Researcher: This site on a gamma-glutamylcyclotransferase from a Rhodobiaceae bacterium poses a mixed chemical problem. Proline, leucine and tryptophan offer greasy surface, but they sit among arginines, an aspartate and exposed backbone that need polar partners once water is displaced. The binder is a nanobody, numbered sequentially rather than by an antibody scheme.

The target sequence: MKRLYFAYGSNMATQQMRARCPGAQPLGPARLDGWRFYVNRRGTASIKPAAGHCVHGVVWRIAPEHKTTLDHYEGIRLRRYLAREVTLVHARGMLRGFAYVGTHLGEGRPVRAYLEGVVIPAARAWDLPQTYIEELQGWFRVPPVGPAKPRRPGRSWKP

The starting nanobody: EVQLVESGGGLVQAGGSLRLSCAASGSTLRVISSRWYRQAPGKQRELVASILYDGSTNYVDSVKGRFTISRDNAENTLYLQMNSLKPEDTAVYYCWDKRFGEEVKDYWGQGTQVTVSS

Predicted starting complex, target first:
Amino acid sequence: MKRLYFAYGSNMATQQMRARCPGAQPLGPARLDGWRFYVNRRGTASIKPAAGHCVHGVVWRIAPEHKTTLDHYEGIRLRRYLAREVTLVHARGMLRGFAYVGTHLGEGRPVRAYLEGVVIPAARAWDLPQTYIEELQGWFRVPPVGPAKPRRPGRSWKP
Amino acid sequence: EVQLVESGGGLVQAGGSLRLSCAASGSTLRVISSRWYRQAPGKQRELVASILYDGSTNYVDSVKGRFTISRDNAENTLYLQMNSLKPEDTAVYYCWDKRFGEEVKDYWGQGTQVTVSS
């Protein structure tokens, strides 16, 4: 049975998605209301509930073997992401599908090759709203949250 | 293989109206977004209006309130309603679509002349 998959990260990139899931068919852009995009501590994309916000992405029709492959890439066995049912706004109306939602809510700095090299170009290729692309770009301007100040080694006080 | 053909241009007096059409043929590929651009003599091509998959629209400031972009998906046709035309609207107008099938690609029309006389 085929399912609808909402991609908001690197799987928006057509070439990558086709390589991972041969025969997957795009249904085009969609919006997930009540959620927001964030960059996790590993520097890659996830989403979390956020009233008044939305996530833009691409819907794919996938086969069961594609779901198995995607579960591997999303680290389901390691509990890095979980599949959640979602309701999406699409050009053809409301769609029911699933998205991978990260289990770690901490936010961090993006891996540049991932966000700038793959996610943002894919968002542009699908002509997602310019304000949303600017939101993605804003993750490069998150002030560094420095590590806790290193514990200073004991000082030798010279008597 | 998508071919975009503009029509509806011509000569009109200042204050008048025109409706531009852009008919797509050669494929039933789905539309992601559509735009109208214009290029006046000696100037760079500029975005005039856009319409996205969710129906949201944007306009350049100089045409806000005067121009309306719309799309008829059943007829596979993009429109630009141009009201209260001014001589500075004189340009070649181009339609643009972004569509998908196996790939996401953009397509250009060949343009239609709009001339606004005083």

Modeller: Nothing here comes from an assay; the structures and all effects on binding are computed predictions.

Researcher: Suppose Y53S is introduced in CDR2. What happens to binding?

Modeller: Predicted binding decreases. The binder's Tyr53 lies against the target's Pro29 and Ala30 and hydrogen-bonds to its His56, whereas serine only grazes target Ala91. Neighbouring binder residues suffer too: Leu52 leaves target Pro129, and Asp54 loses its salt bridge to target Arg31. The ring probably helps seat the whole loop.

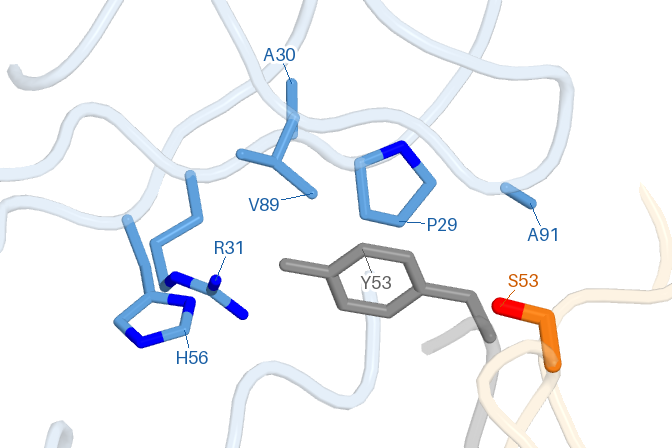
Y53S near target Pro29, Ala30, Arg31 and His56, with the old side chain gray, the new one orange and target residues blue. Only one of the repeated predictions is pictured each time, with dashes for its possible hydrogen bonds; the text goes by what most predictions agree on, which may be fewer bonds.

Researcher: Will S33Y, in CDR1, let the binder engage the target more strongly?

Modeller: No, far less strongly, the model predicts. The binder's Ser33 nestles against target Asp127 and hydrogen-bonds to it. With tyrosine there is no reliable binding arrangement to inspect, though a rigid ring may fit poorly beside that carboxylate.

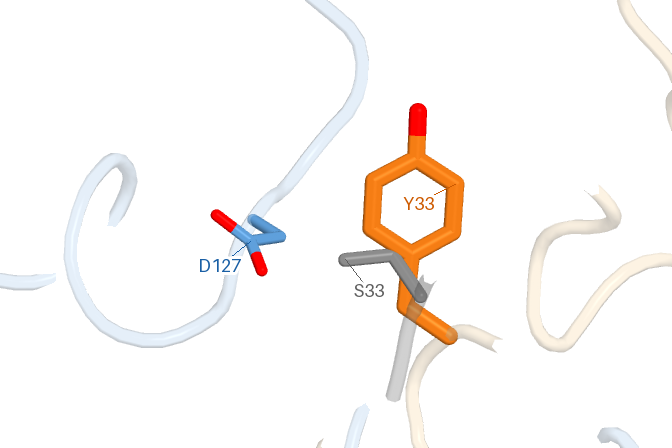
S33Y beside target Asp127.

Researcher: Does the E102Q variant, in CDR3, enhance binding?

Modeller: No, predicted binding is essentially unaltered. Binder residue 102 hydrogen-bonds to target Arg18 through its own backbone, which glutamine does equally well. Its negative charge seems dispensable.

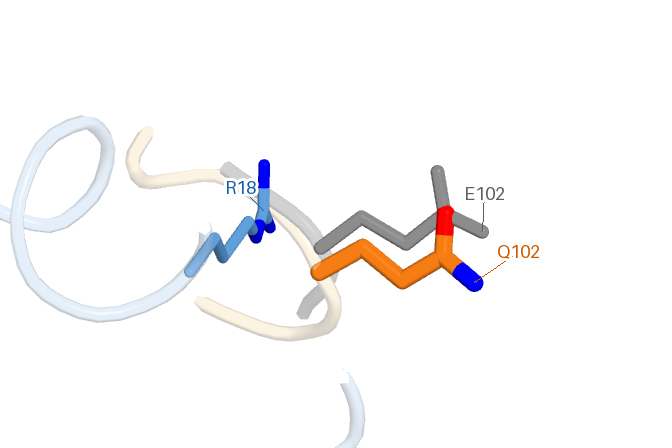
E102Q beside target Arg18.

Researcher: Would S33R count as an affinity-maturing mutation?

Modeller: No, computed affinity stays about flat. Arginine replaces serine's contact with a salt bridge to target Asp127 and a hydrogen bond to that residue's backbone. However, the binder's Arg35 gives up its own salt bridge to Asp127, and hydrogen bonds from binder Tyr53 and Lys98 disappear. It looks like an even trade, and the starting nanobody remains the working design.

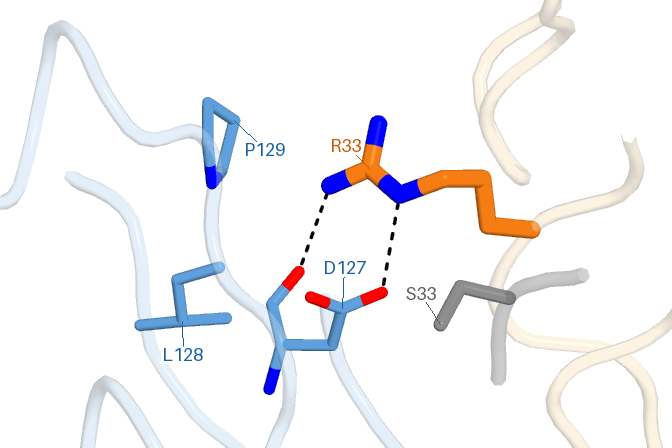
S33R with target Asp127, Leu128 and Pro129.

Researcher: Would L52M together with F100R hurt how the binder sticks?

Modeller: Yes, the pair is predicted to hurt badly. In the working design, Leu52 rests on target Pro129, while Phe100 in CDR3 covers target Pro26, Leu27, Gly28 and Trp126. The variant has no dependable placement. Putting a charge on that nonpolar patch is a plausible cause, but the two mutations can't be separated.

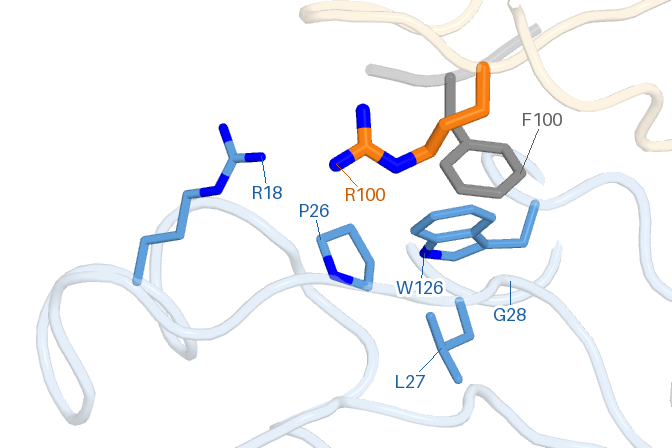
F100R with target Arg18, Pro26, Leu27, Gly28 and Trp126.

Researcher: Assume Y53P is introduced. Is binding predicted to drop?

Modeller: Yes, it is predicted to drop steeply. Proline touches target Ala91 in place of tyrosine's partners, and binder Leu52 and Asp54 again lose their hold on target Pro129 and Arg31. Proline also restricts the backbone, which may be why it fares worse than serine.

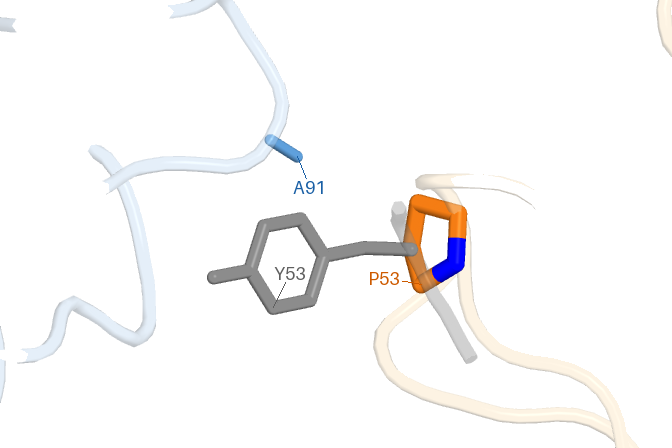
Y53P near target Ala91, with the old binder laid onto the new pose.

Researcher: What happens to binding with S33P?

Modeller: Predicted binding decreases sharply, and the model finds no convincing fit. Proline has neither a hydroxyl nor a backbone NH to donate to target Asp127, and it may distort CDR1 as well.

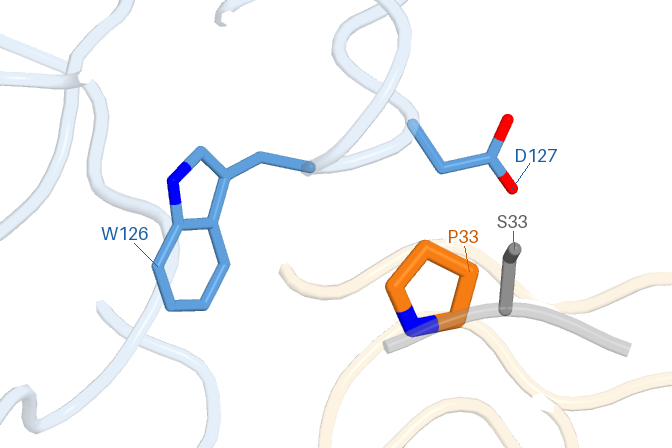
S33P with target Trp126 and Asp127.

Researcher: Will I32W let the binder engage more strongly?

Modeller: No, much less strongly in the prediction. The binder's Ile32, in CDR1, fits against target Pro29 and Trp126. Tryptophan leaves the complex poorly defined. It is hydrophobic too, so I suspect its bulk and shape are the trouble.

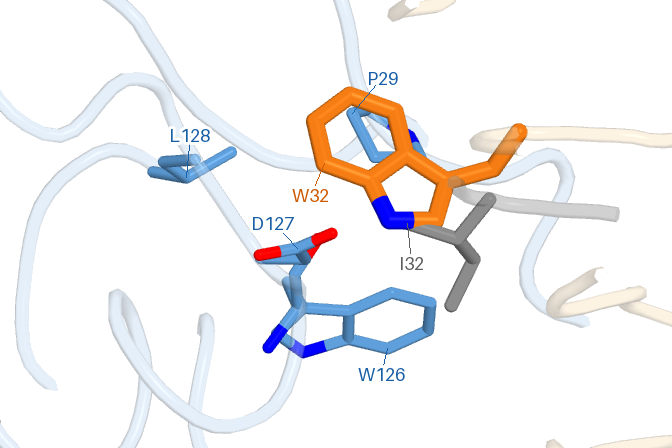
I32W among target Pro29, Trp126, Asp127 and Leu128.

Researcher: Does the Y53D variant enhance binding?

Modeller: No, it reduces predicted binding. Aspartate touches target Ala91 rather than Pro29, Ala30 and His56, and the neighbouring CDR2 contacts go as they do with serine. Binder Glu102 and Glu103 gain salt bridges to target Arg18, but these apparently can't make up for the missing ring.

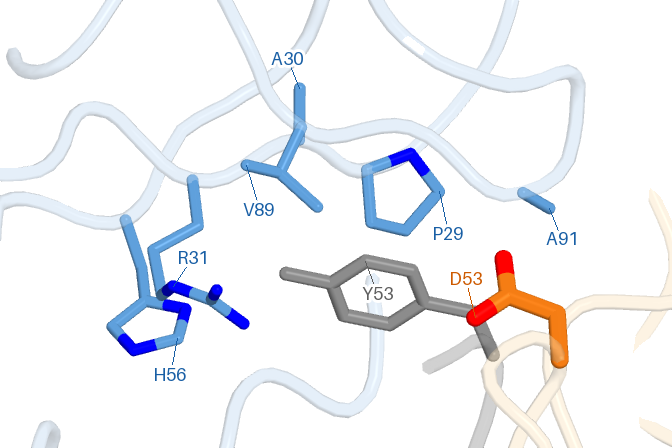
Y53D with target Pro29, Ala30, Arg31, His56 and Ala91.

Researcher: Would R30I, in CDR1, mature affinity?

Modeller: No, modelled affinity stays roughly level. The binder's Arg30 hydrogen-bonds to the backbone of target Leu27, but sits near the like charge of target Arg92. Isoleucine removes both features and leans against those same residues, while binder Lys98 loses a hydrogen bond. The gains and losses seem to cancel.

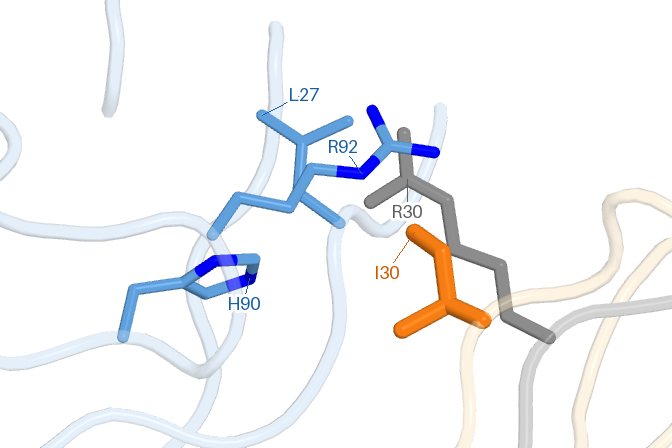
R30I with target Leu27, His90 and Arg92.

Researcher: Would S33K with K98I hurt binding?

Modeller: Yes, it is expected to hurt severely, and no trustworthy pose emerges. Binder Ser33 and Lys98 both contact target Asp127 in the working design, and Lys98, in CDR3, also donates a hydrogen bond to the backbone of target Ala125. Isoleucine's side chain can't do that, though either mutation could be responsible.

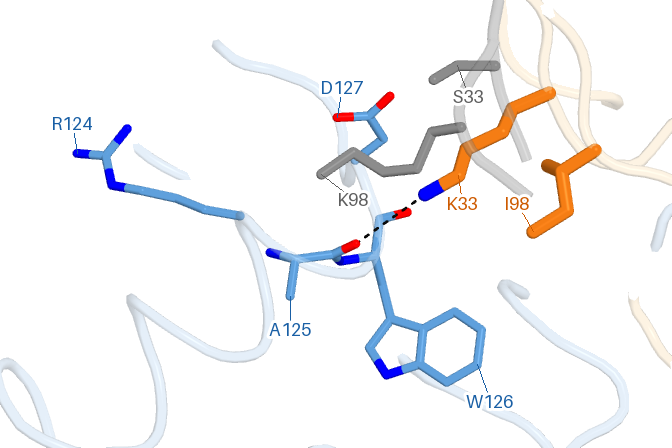
S33K and K98I with target Arg124, Ala125, Trp126 and Asp127.

Researcher: Assume I32Y and S33Q are introduced together. Is binding predicted to drop?

Modeller: Yes, by a lot. The model can't settle on a placement once both side chains facing target Pro29, Trp126 and Asp127 are enlarged. That echoes I32W, but glutamine's share is unknown.

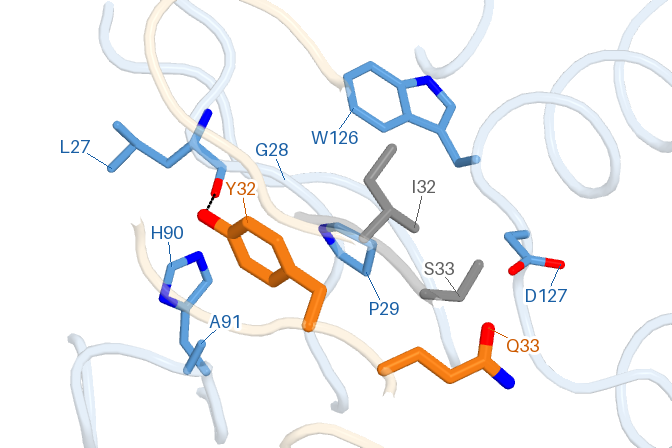
I32Y and S33Q near target Pro29, Trp126 and Asp127.

Researcher: Take S33T with Y53K. What happens to binding?

Modeller: Computed binding falls a long way, with the binder's position left uncertain. Threonine keeps a hydroxyl but adds a branch beside target Asp127, and lysine removes the ring from target Pro29 and Ala30. Losing Tyr53 is costly in the other variants, so this doesn't show whether threonine alone is tolerated.

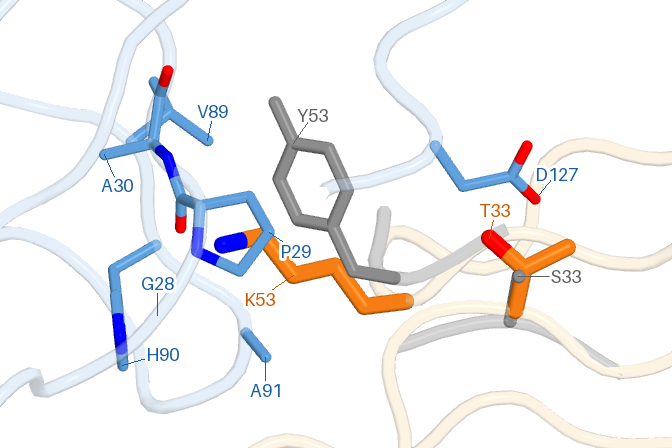
Y53K and S33T near target Pro29, Ala30 and Asp127, with the variant laid onto the earlier design's pose.

Researcher: Will S33A let the binder engage more strongly?

Modeller: No, less strongly, according to the model. Alanine still touches target Asp127 but can't supply serine's hydrogen bond, and binder Tyr53 loses its bond to target His56. Since arginine is tolerated here and alanine is not, suitably placed hydrogen bonding seems to matter more than smallness.

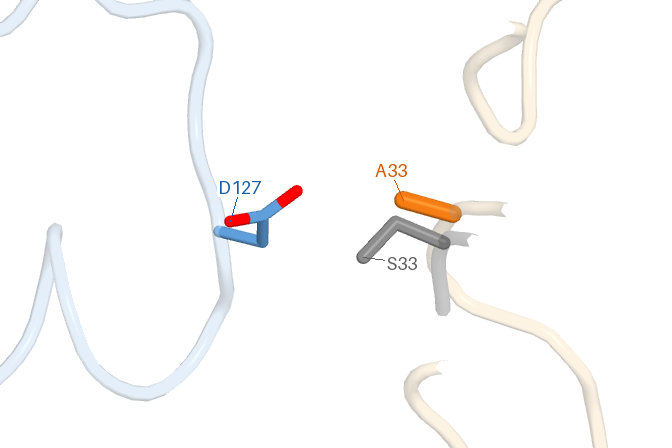
S33A beside target Asp127.

Researcher: Does the K105Y variant, in CDR3, enhance binding?

Modeller: Yes, it enhances predicted binding and becomes the working design. Neither lysine nor tyrosine makes a lasting contact with the target. Elsewhere, binder Glu103 gains a hydrogen bond to target Thr14, Lys98 settles against target Ala125, and Tyr53 reaches target Ala91. The effect may come through the shape of CDR3, but the contacts don't establish that.

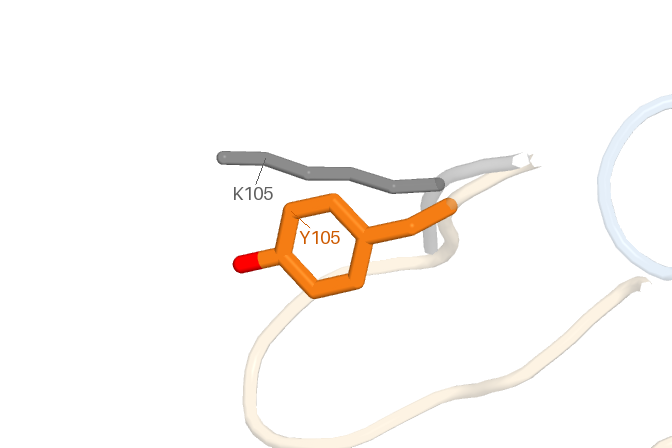
K105Y, with no target residue close enough to be drawn.

Researcher: On that background, would K98L be affinity-maturing?

Modeller: No, it greatly erodes predicted affinity. Lysine lies along target Ala125 and Asp127 and bonds to the Ala125 backbone; leucine meets target Trp126 instead. The binder shifts, and despite some new contacts, its Ile32 leaves Trp126 and its Tyr53 leaves target Ala30. Lysine's polar tip probably helps keep the interface in register, so Lys98 stays.

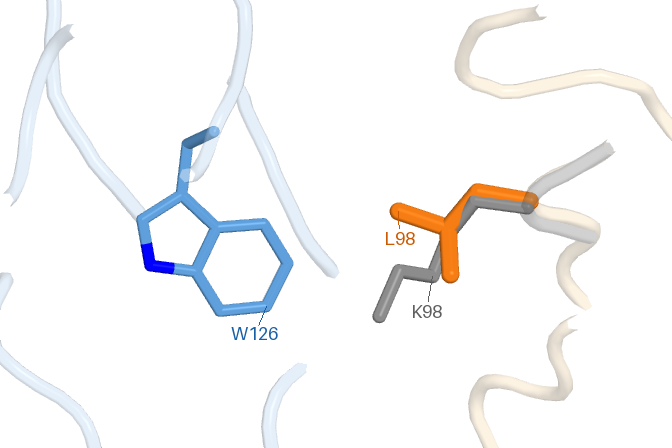
K98L beside target Trp126, with the old binder laid onto the new pose.

Researcher: Would V104I, also in CDR3, hurt how the binder sticks?

Modeller: No, it should help, the model says. Valine touches target Trp126, and isoleucine, a carbon longer, keeps that contact and reaches target Ala125. Binder Tyr53 gains a hydrogen bond to the backbone of target Ala30, although the contacts that arrived with K105Y fade. Better filling of the space by this helix is the likely benefit. V104I joins K105Y in the working design.

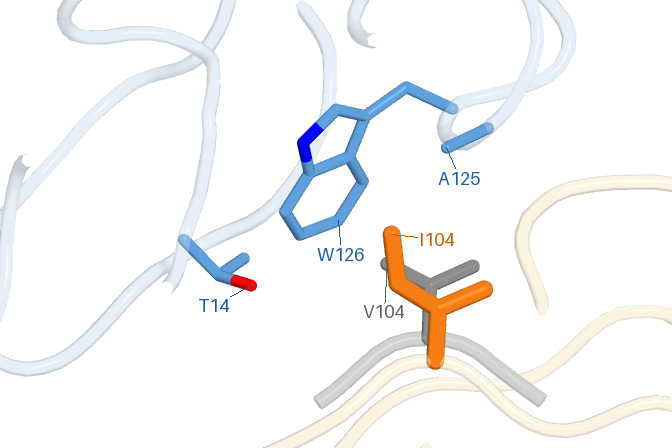
V104I with target Thr14, Ala125 and Trp126.

Researcher: Assume V31Y and L52S are added together. Is binding predicted to drop?

Modeller: No, it is predicted to rise, and both are kept. Binder position 31, in CDR1, has no consistent target contact as valine or tyrosine. Ser52 only brushes target Pro129, where leucine rested, but binder Tyr53 now spreads onto target Leu128 and Pro129, and binder Trp96 meets target Asp127. The smaller residue may make room for Tyr53, though neither mutation can be credited alone.

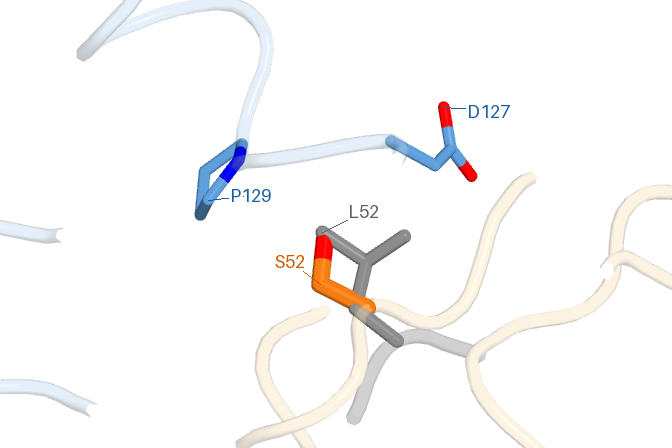
L52S with target Asp127 and Pro129.

Researcher: Which design comes out best overall?

Modeller: The one carrying V31Y, L52S, V104I and K105Y. Its predicted binding is far better than the starting nanobody's, and its interface is modelled with confidence.

Its sequence: EVQLVESGGGLVQAGGSLRLSCAASGSTLRYISSRWYRQAPGKQRELVASISYDGSTNYVDSVKGRFTISRDNAENTLYLQMNSLKPEDTAVYYCWDKRFGEEIYDYWGQGTQVTVSS

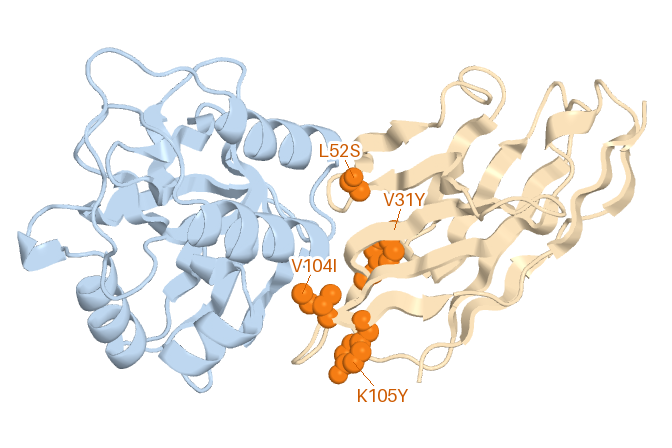
The final complex, with the target pale blue, the binder pale orange and the side chains that differ from the start as orange spheres.

Researcher: So what does this target want from a binder?

Modeller: The predictions favor shape-matched nonpolar side chains over the target's Pro26 to Pro29 stretch and Trp126. In the best design these are the binder's Ile32, Phe100 and Ile104, although Phe100 is never varied alone. They also favor tyrosine at binder position 53, which spans target Pro29, Ala30, Leu128 and Pro129 and hydrogen-bonds to His56 and nearby backbone.

Around target Asp127, they favor donors and positive charge: the binder's Ser33, Arg35 and Lys98, the last also bonding to the backbone of target Ala125. Binder Asp54 and Glu103 pair with target Arg31 and Arg18. Binder positions 30 and 102 tolerate the uncharged replacements tried, and positions without direct contact, such as 105, can still matter.

The predictions argue against a large ring at binder position 32, tyrosine, proline or alanine at 33, losing the ring at 53, and replacing Lys98 with a hydrophobic side chain. They also give little reason to add a salt bridge when it costs contacts already in place.